# Editing a minibinder against a Listeria sugar permease

The target is the EIIA 1 domain of a sugar-specific permease from Listeria: MNFFKKKTIIYSPGNGLIKSIDKVHDELFSTKALGDGFVLEPNESSIFAPVEGTITSIFPTKHAISIKTASNLEVLIHIGIDTVELDGKGFNLKVKEGTKVTKETEIVEVDFPFLESNGKDTDVIVIFTNLKEKPLAITEGLMKVNQEIGTIK

The starting binder is a helical miniprotein: MKENIFFNLEMIKYLYKEFEKAPPDKQEKILKKIEKFLNILPAELRKIEEKINPEQFEKLLKVLKKKVDKIFKKVKKKKREKEKEKEKQ

Here is the predicted structure of the unmutated complex.
Amino acid sequence: MNFFKKKTIIYSPGNGLIKSIDKVHDELFSTKALGDGFVLEPNESSIFAPVEGTITSIFPTKHAISIKTASNLEVLIHIGIDTVELDGKGFNLKVKEGTKVTKETEIVEVDFPFLESNGKDTDVIVIFTNLKEKPLAITEGLMKVNQEIGTIK
Amino acid sequence: MKENIFFNLEMIKYLYKEFEKAPPDKQEKILKKIEKFLNILPAELRKIEEKINPEQFEKLLKVLKKKVDKIFKKVKKKKREKEKEKEKQ
Repeated sequence: MNFFKKKTIIYSPGNGLIKSIDKVHDELFSTKALGDGFVLEPNESSIFAPVEGTITSIFPTKHAISIKTASNLEVLIHIGIDTVELDGKGFNLKVKEGTKVTKETEIVEVDFPFLESNGKDTDVIVIFTNLKEKPLAITEGLMKVNQEIGTIK
Repeated sequence: MKENIFFNLEMIKYLYKEFEKAPPDKQEKILKKIEKFLNILPAELRKIEEKINPEQFEKLLKVLKKKVDKIFKKVKKKKREKEKEKEKQ
């Protein structure tokens, strides 16, 4: 018998290196003040949903996107550090608030060379903001987009 | 759509950048918006306190205080500079 409706599967949101959130150059993320999570160092511009669910919020400058899963997990995707300062430049949204997403849904296309030329880190930061006491175990290393990297019960 | 504490902080940072770019006659309105978002942060923190563990809340409070204090200092400095310029006119 299958219990898929009770699990949240976590997918790599892109091609690249999955690494620990404690490596991020911002205390809000690296201390897990917003919650536990992981980082993708992307190799390509396309960023996909790391969980299946519904887009609940997109910040006006497009660098931060929130997803709510069927199990009511709240997931924040934040691209770069201080990228709010780019005033939306370098971000090409592929979804809107209310969009239902799967692992195959591109959520944003990012001009990472543009971010770098403006002195911004290019880390794609994924935070689970309401885990409470639930453990998070993420498989690190080089990953392909849509590859399963963890689960949350 | 529900905002969260992070989006509130990001909005304050965004509004400060808009404040810096705006002509003088628009800056007062933007500053009032910044102050509005700063003033609602305590209520949002109280809502979050019930939903996360105490250790995480203490980390969040410490980091948010640093970031908010930094923004507050920048706003006060710019407001004082504008008052000095008005006195010269």

The binder's first helix lies across a largely hydrophobic patch formed by the target's L28, F29, L34, F59 and L76, with H63 and H78 alongside. Its third helix meets the target's stretch from D26 to A33.

All structures and changes in binding here are predictions, not measurements. Each trial is compared with the reference, the best design so far, and every swap is in the binder.

## Trial 1: I52→V and K66→R

I52, in a loop, grazes the target's T129 and K132, while K66 on helix 3 forms a salt bridge with target E27. Predicted binding is essentially unchanged, and the reference stays. Valine still grazes the same spot and arginine preserves the bridge.

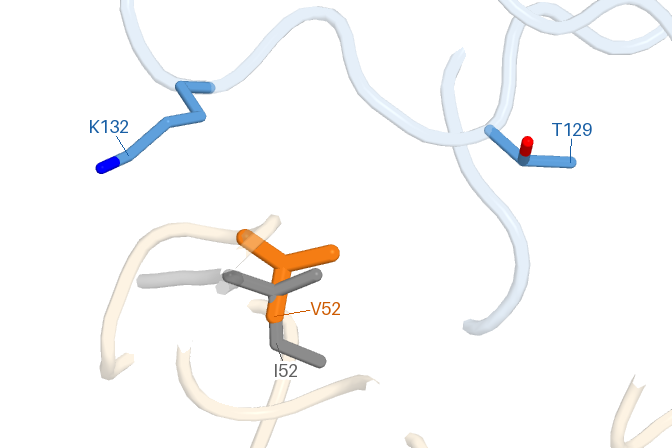
I52→V near target T129 and K132, with the old side chain gray, the new one orange and target residues blue. Here and below, any dashes link polar atoms that lie close in one sampled model; only those that persist from model to model count as bonds in the text.

## Trial 2: E10→A and I52→L

E10 on helix 1 rests against target F59 and hydrogen-bonds to target H63; I52 is peripheral. The variant badly underperforms in silico, with no reliable bound arrangement. Alanine cannot make that hydrogen bond, a plausible cause, though the swaps are not separated.

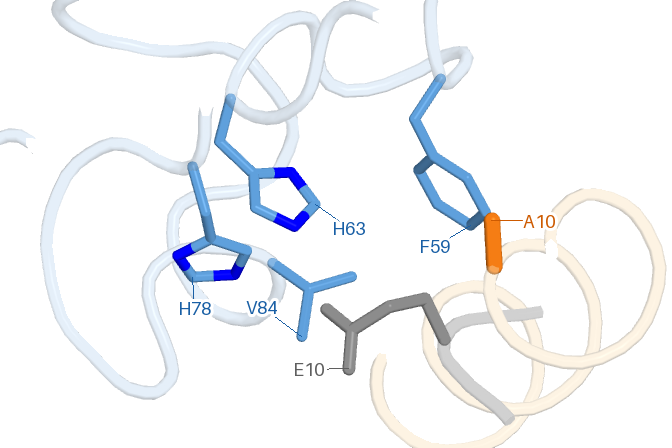
E10→A laid onto the earlier design's pose, with target F59, H63 and H78.

## Trial 3: M1→H and E10→F

M1 touches target E97, and E10 is again the partner of target H63. Predicted binding is far weaker, and the model cannot place the binder confidently. Phenylalanine offers bulk but no hydrogen bond, suggesting that the histidine wants a polar neighbor. M1→H may also contribute.

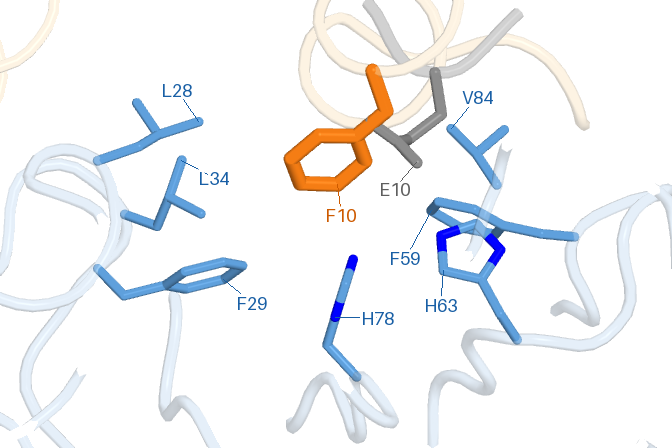
E10→F with target F59, H63, H78 and V84.

## Trial 4: L9→M, L60→K and V63→L

L9 brushes target L28. On helix 3, L60 sits against target A33, and V63 against target E27 and L28. This combination underperforms heavily in silico, leaving its position uncertain. A charged lysine may suit the small, nonpolar alanine poorly, but any of the swaps could be responsible.

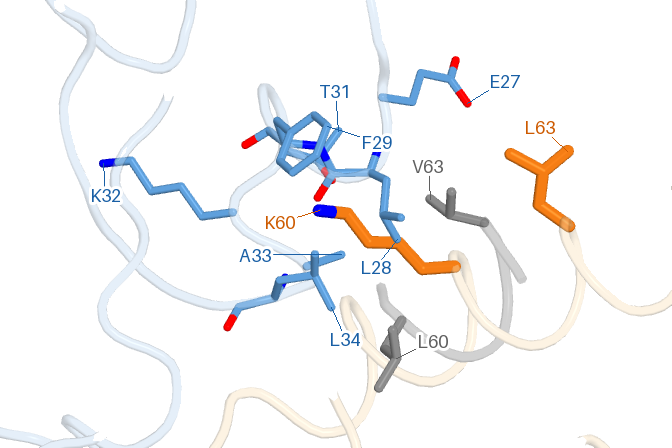
L60→K and V63→L laid onto the earlier design's pose, with target E27, L28 and A33.

## Trial 5: F7→L, K13→W and K51→W

F7 lies on the target's S57, I58, F59 and A64. K13 pairs with target D82 and touches V84, while K51 on helix 2 skims target K132. Predicted binding drops sharply, and no dependable complex emerges. Tryptophan cannot replace K13's salt bridge, which is one possible explanation.

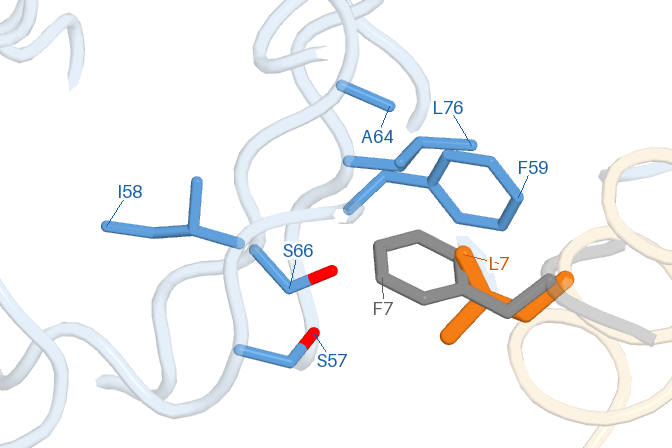
F7→L with target S57, I58, F59 and A64.

## Trial 6: K2→T, K21→Q and V63→I

K2 makes a backbone hydrogen bond to target S57, K21 pairs with target D87, and V63 contacts target E27 and L28. The variant outperforms by a wide margin in silico and becomes the reference.

T2 now rests on target L34, and the longer I63 also reaches target T31. Q21 has no lasting contact, but an unfavorable approach between binder E18 and target D87 disappears. Better packing may explain the gain, though no single swap can take the credit.

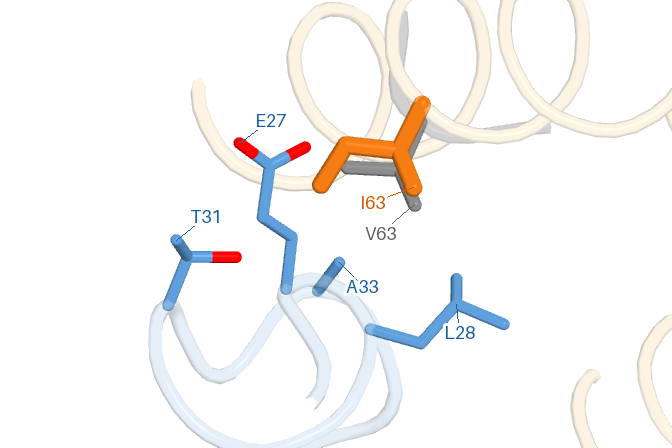
V63→I with target E27, L28, T31 and A33.

## Trial 7: T2→S, K51→R and K59→E

T2 touches target L34, K51 skims target K132, and K59 on helix 3 hydrogen-bonds to the backbone of target T31. Predicted binding is much weaker. S2 shifts to target T129, and E59 touches T31 without the hydrogen bond. These losses apparently outweigh R51's new salt bridge with target E74.

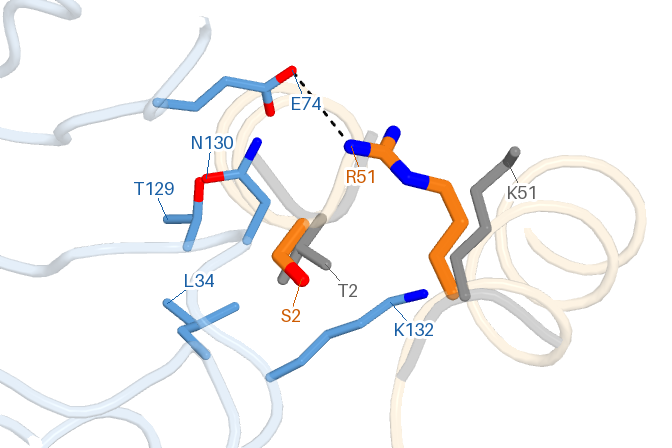
T2→S and K51→R with target L34, E74, T129 and K132.

## Trial 8: M1→G and K86→G

M1 now leans on target E74, while K86, late in helix 3, has no regular partner. The pair outperforms in silico and is carried forward. G1 makes a backbone hydrogen bond to E74, and binder T2 gains one with the backbone of target T129. Removing the methionine side chain may let the chain end settle closer; G86 remains uninvolved in contacts.

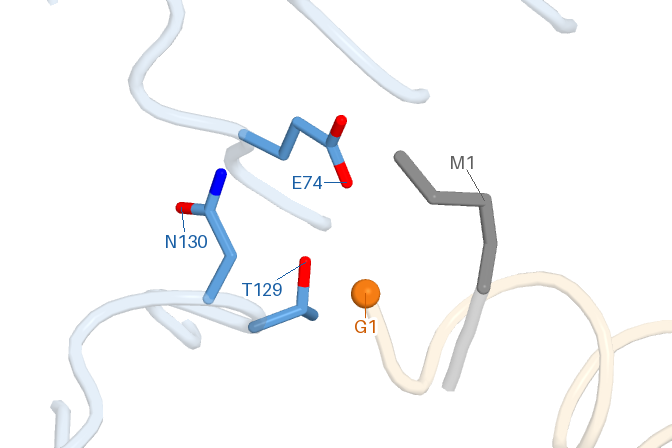
M1→G with target E74, T129 and N130.

## Trial 9: F7→L and N53→D

F7 covers the target's S57, F59, A64 and L76, and loop residue N53 grazes target K132 and E133. The result is a computed tie, so the reference stands. L7 only brushes S57 and F59, and D53 brings like charge near E133. The contacts do not explain this tolerance, but it suggests that F7→L was not the main problem in trial 5.

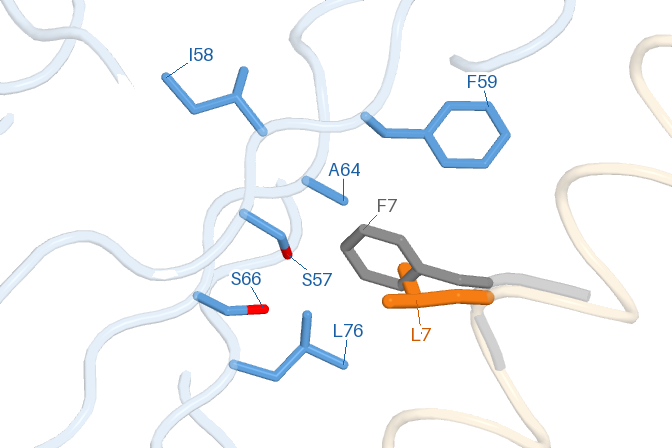
F7→L with target S57, F59, A64 and L76.

## Trial 10: T2→S and Y14→T

T2 packs against target L34 and hydrogen-bonds to the backbones of L34 and T129. Y14 on helix 1 covers target T61 and V84 and hydrogen-bonds to D87. Predicted binding weakens greatly. S2 keeps L34 but loses the T129 bond, and T14 only skims target F59 and V84. Threonine is probably too short to replace tyrosine, although both variants carrying serine at position 2 fare poorly.

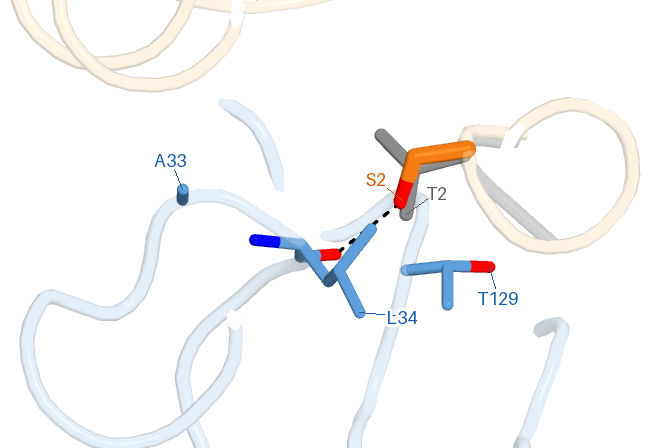
T2→S with target A33, L34 and T129.

## Trial 11: G1→Y and I63→R

G1 bonds through its backbone to target E74, and I63 nestles against target E27, L28 and T31. The design severely underperforms in silico, without a trustworthy placement. Tyrosine could crowd the chain end, or arginine could disrupt a spot suited to compact hydrophobic packing.

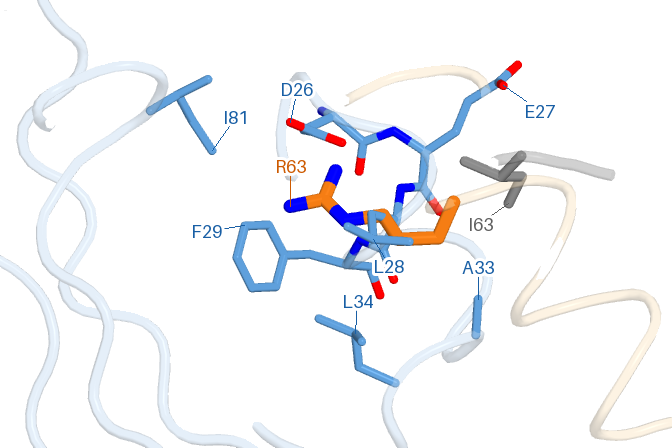
I63→R laid onto the earlier design's pose, with target D26, E27 and L28.

## Trial 12: F6→L and K66→R

F6 sits among the target's L28, F29, L34, L76 and H78, and K66 pairs with target E27. Predicted binding is weaker. R66 keeps the bridge, but L6 no longer reaches L28 or L76. Since K66→R was tolerated in trial 1, the likelier cause is that leucine underfills the space left by the ring.

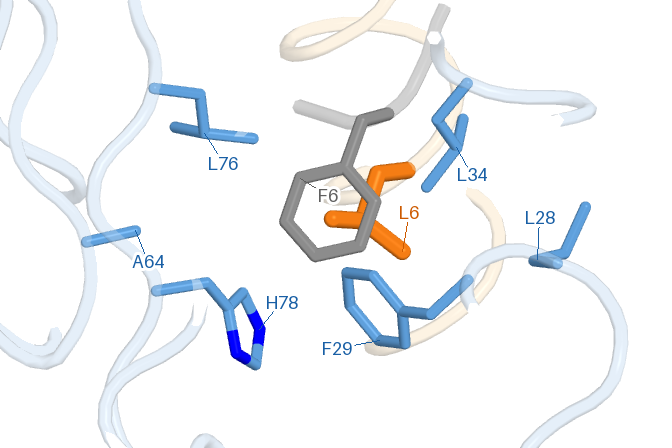
F6→L with target L28, F29, L34, L76 and H78.

## Trial 13: M11→I and K67→Y

M11 on helix 1 lies against target F59 and P60. K67 on helix 3 pairs with target D26 and touches L28. In silico, the variant underperforms substantially. I11 merely grazes target V84, and Y67 target E27, while binder G1 and T2 lose their hydrogen bonds. The missing salt bridge and a shifted helix 1 may both matter.

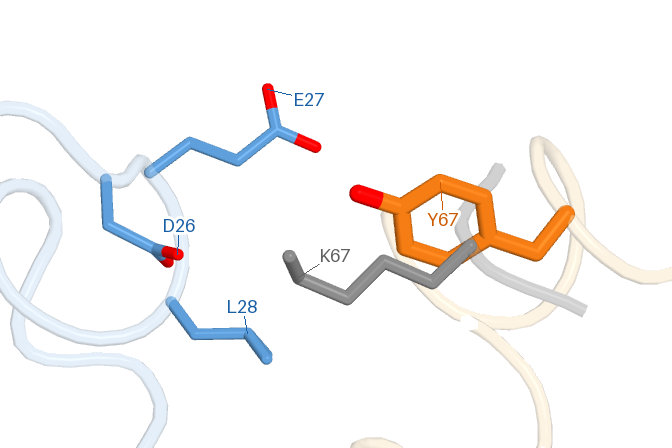
K67→Y with target D26, E27 and L28.

## Trial 14: F6→P and E50→D

F6 occupies the target's hydrophobic patch, and E50 on helix 2 lightly touches target K132. Predicted binding is far weaker. D50 behaves much as before, but P6 retains only target L34 and L76. Proline lacks the aromatic bulk and tends to distort helices, making it the likely culprit.

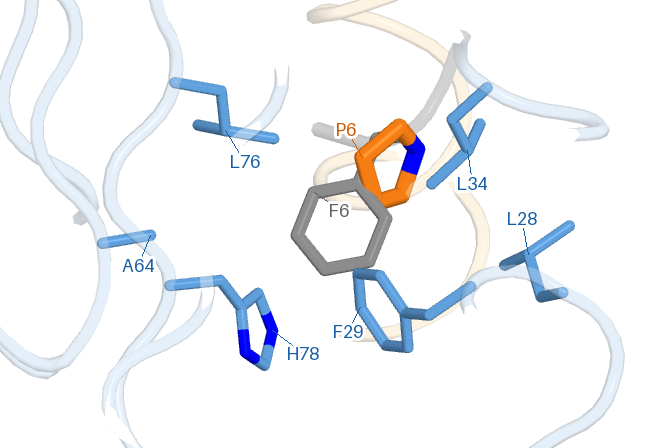
F6→P with target L28, F29, L34, L76 and H78.

## Trial 15: K17→L and F72→L

K17 on helix 1 just reaches target E85, while F72 on helix 3 has no persistent target contact. Predicted binding is stronger, and this design takes over as the reference.

L17 packs against target V84 and E85. Nearby, binder E10 adds a hydrogen bond to target H78, and binder Y14 meets target F59. A hydrophobic partner for V84 probably helps, though an indirect effect of L72 is possible.

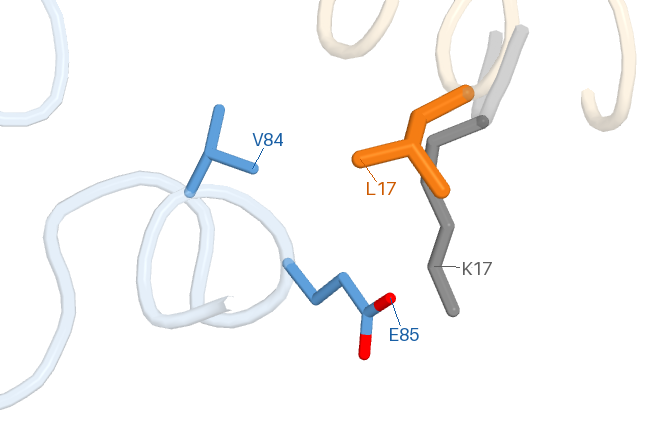
K17→L with target V84 and E85.

## Trial 16: K59→R and R80→K

K59 hydrogen-bonds to target T31's backbone and packs against T31 and A33; R80 on helix 3 has no steady partner. Predicted binding holds level, and neither swap is kept. R59 gives up the packing but retains the hydrogen bond, hinting that the bond matters more.

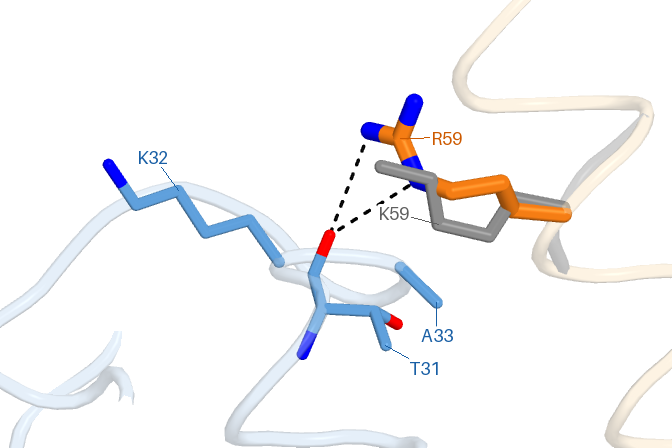
K59→R with target T31, K32 and A33.

## Trial 17: E10→D and L17→N

E10 hydrogen-bonds to target H63 and H78, and L17 covers target V84 and E85. This variant underperforms in silico. The shorter D10 keeps H63 but misses H78, while polar N17 only grazes E85. Binder Y14 also loses its bond to target D87. Reduced reach and reduced packing are both plausible causes.

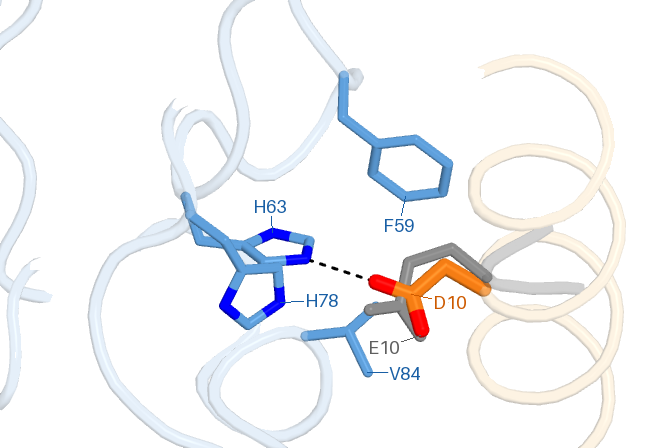
E10→D with target F59, H63, H78 and V84.

## Trial 18: E3→L and M11→Q

E3 on helix 1 hydrogen-bonds to target T129 but sits against the like-charged E74. M11 contacts target F59 and P60. Predicted binding is about the same, leaving the reference in place. L3 removes the repulsion and packs against target S66, E74, L76 and T129. Q11 keeps only F59, and binder E10 loses target H78, so gains and losses may cancel.

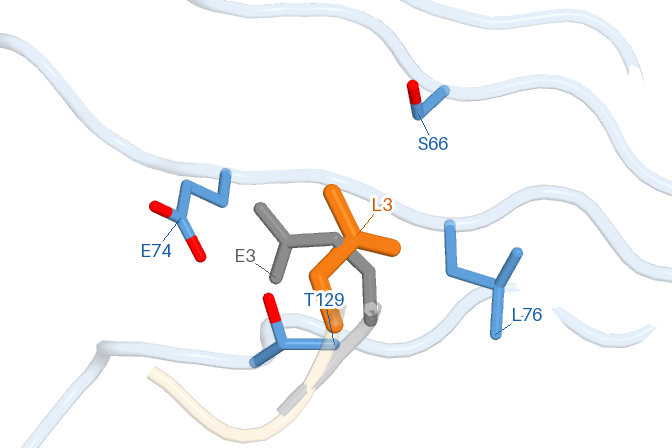
E3→L with target S66, E74, L76 and T129.

## The resulting design

The best design comes from trial 15 and carries M1→G, K2→T, K17→L, K21→Q, V63→I, F72→L and K86→G. It far outperforms the start in silico, with a confidently modelled interface.

Its sequence is: GTENIFFNLEMIKYLYLEFEQAPPDKQEKILKKIEKFLNILPAELRKIEEKINPEQFEKLLKILKKKVDKILKKVKKKKREKEKEGEKQ

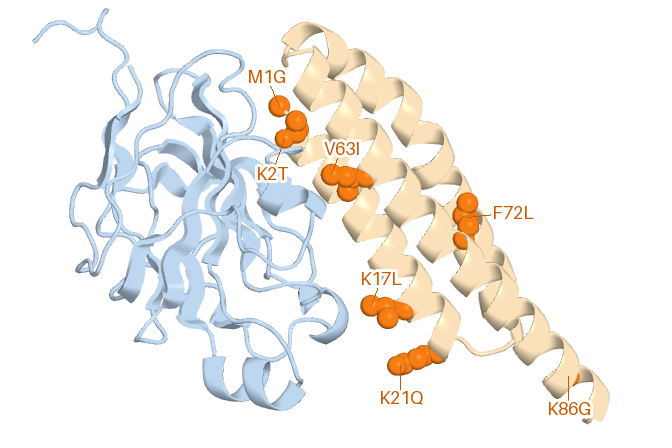
The final complex, with the target pale blue, the binder pale orange and side chains that differ from the start shown as orange spheres.

## What this target wants from a binder

On helix 1, the predictions favor phenylalanine at position 6 for the target's hydrophobic patch and glutamate at 10 to reach its H63 and H78. Tyrosine at 14 and leucine at 17 cover the region around target V84, beside K13's salt bridge to target D82. At the chain's start, glycine and threonine allow backbone hydrogen bonds. Positions 3, 7 and 11 accept some substitutions.

On helix 3, they favor hydrophobic L60 and I63 against target A33 and L28, a hydrogen-bond donor at 59 for target T31's backbone, and positive charges at 66 and 67 facing target E27 and D26.

The predictions argue against shrinking positions 2, 6 or 14, shortening or removing the acid at 10, placing charges at 60 or 63, and putting aromatics at 1, 13 or 67. Because swaps were always tested together, these preferences remain inferences.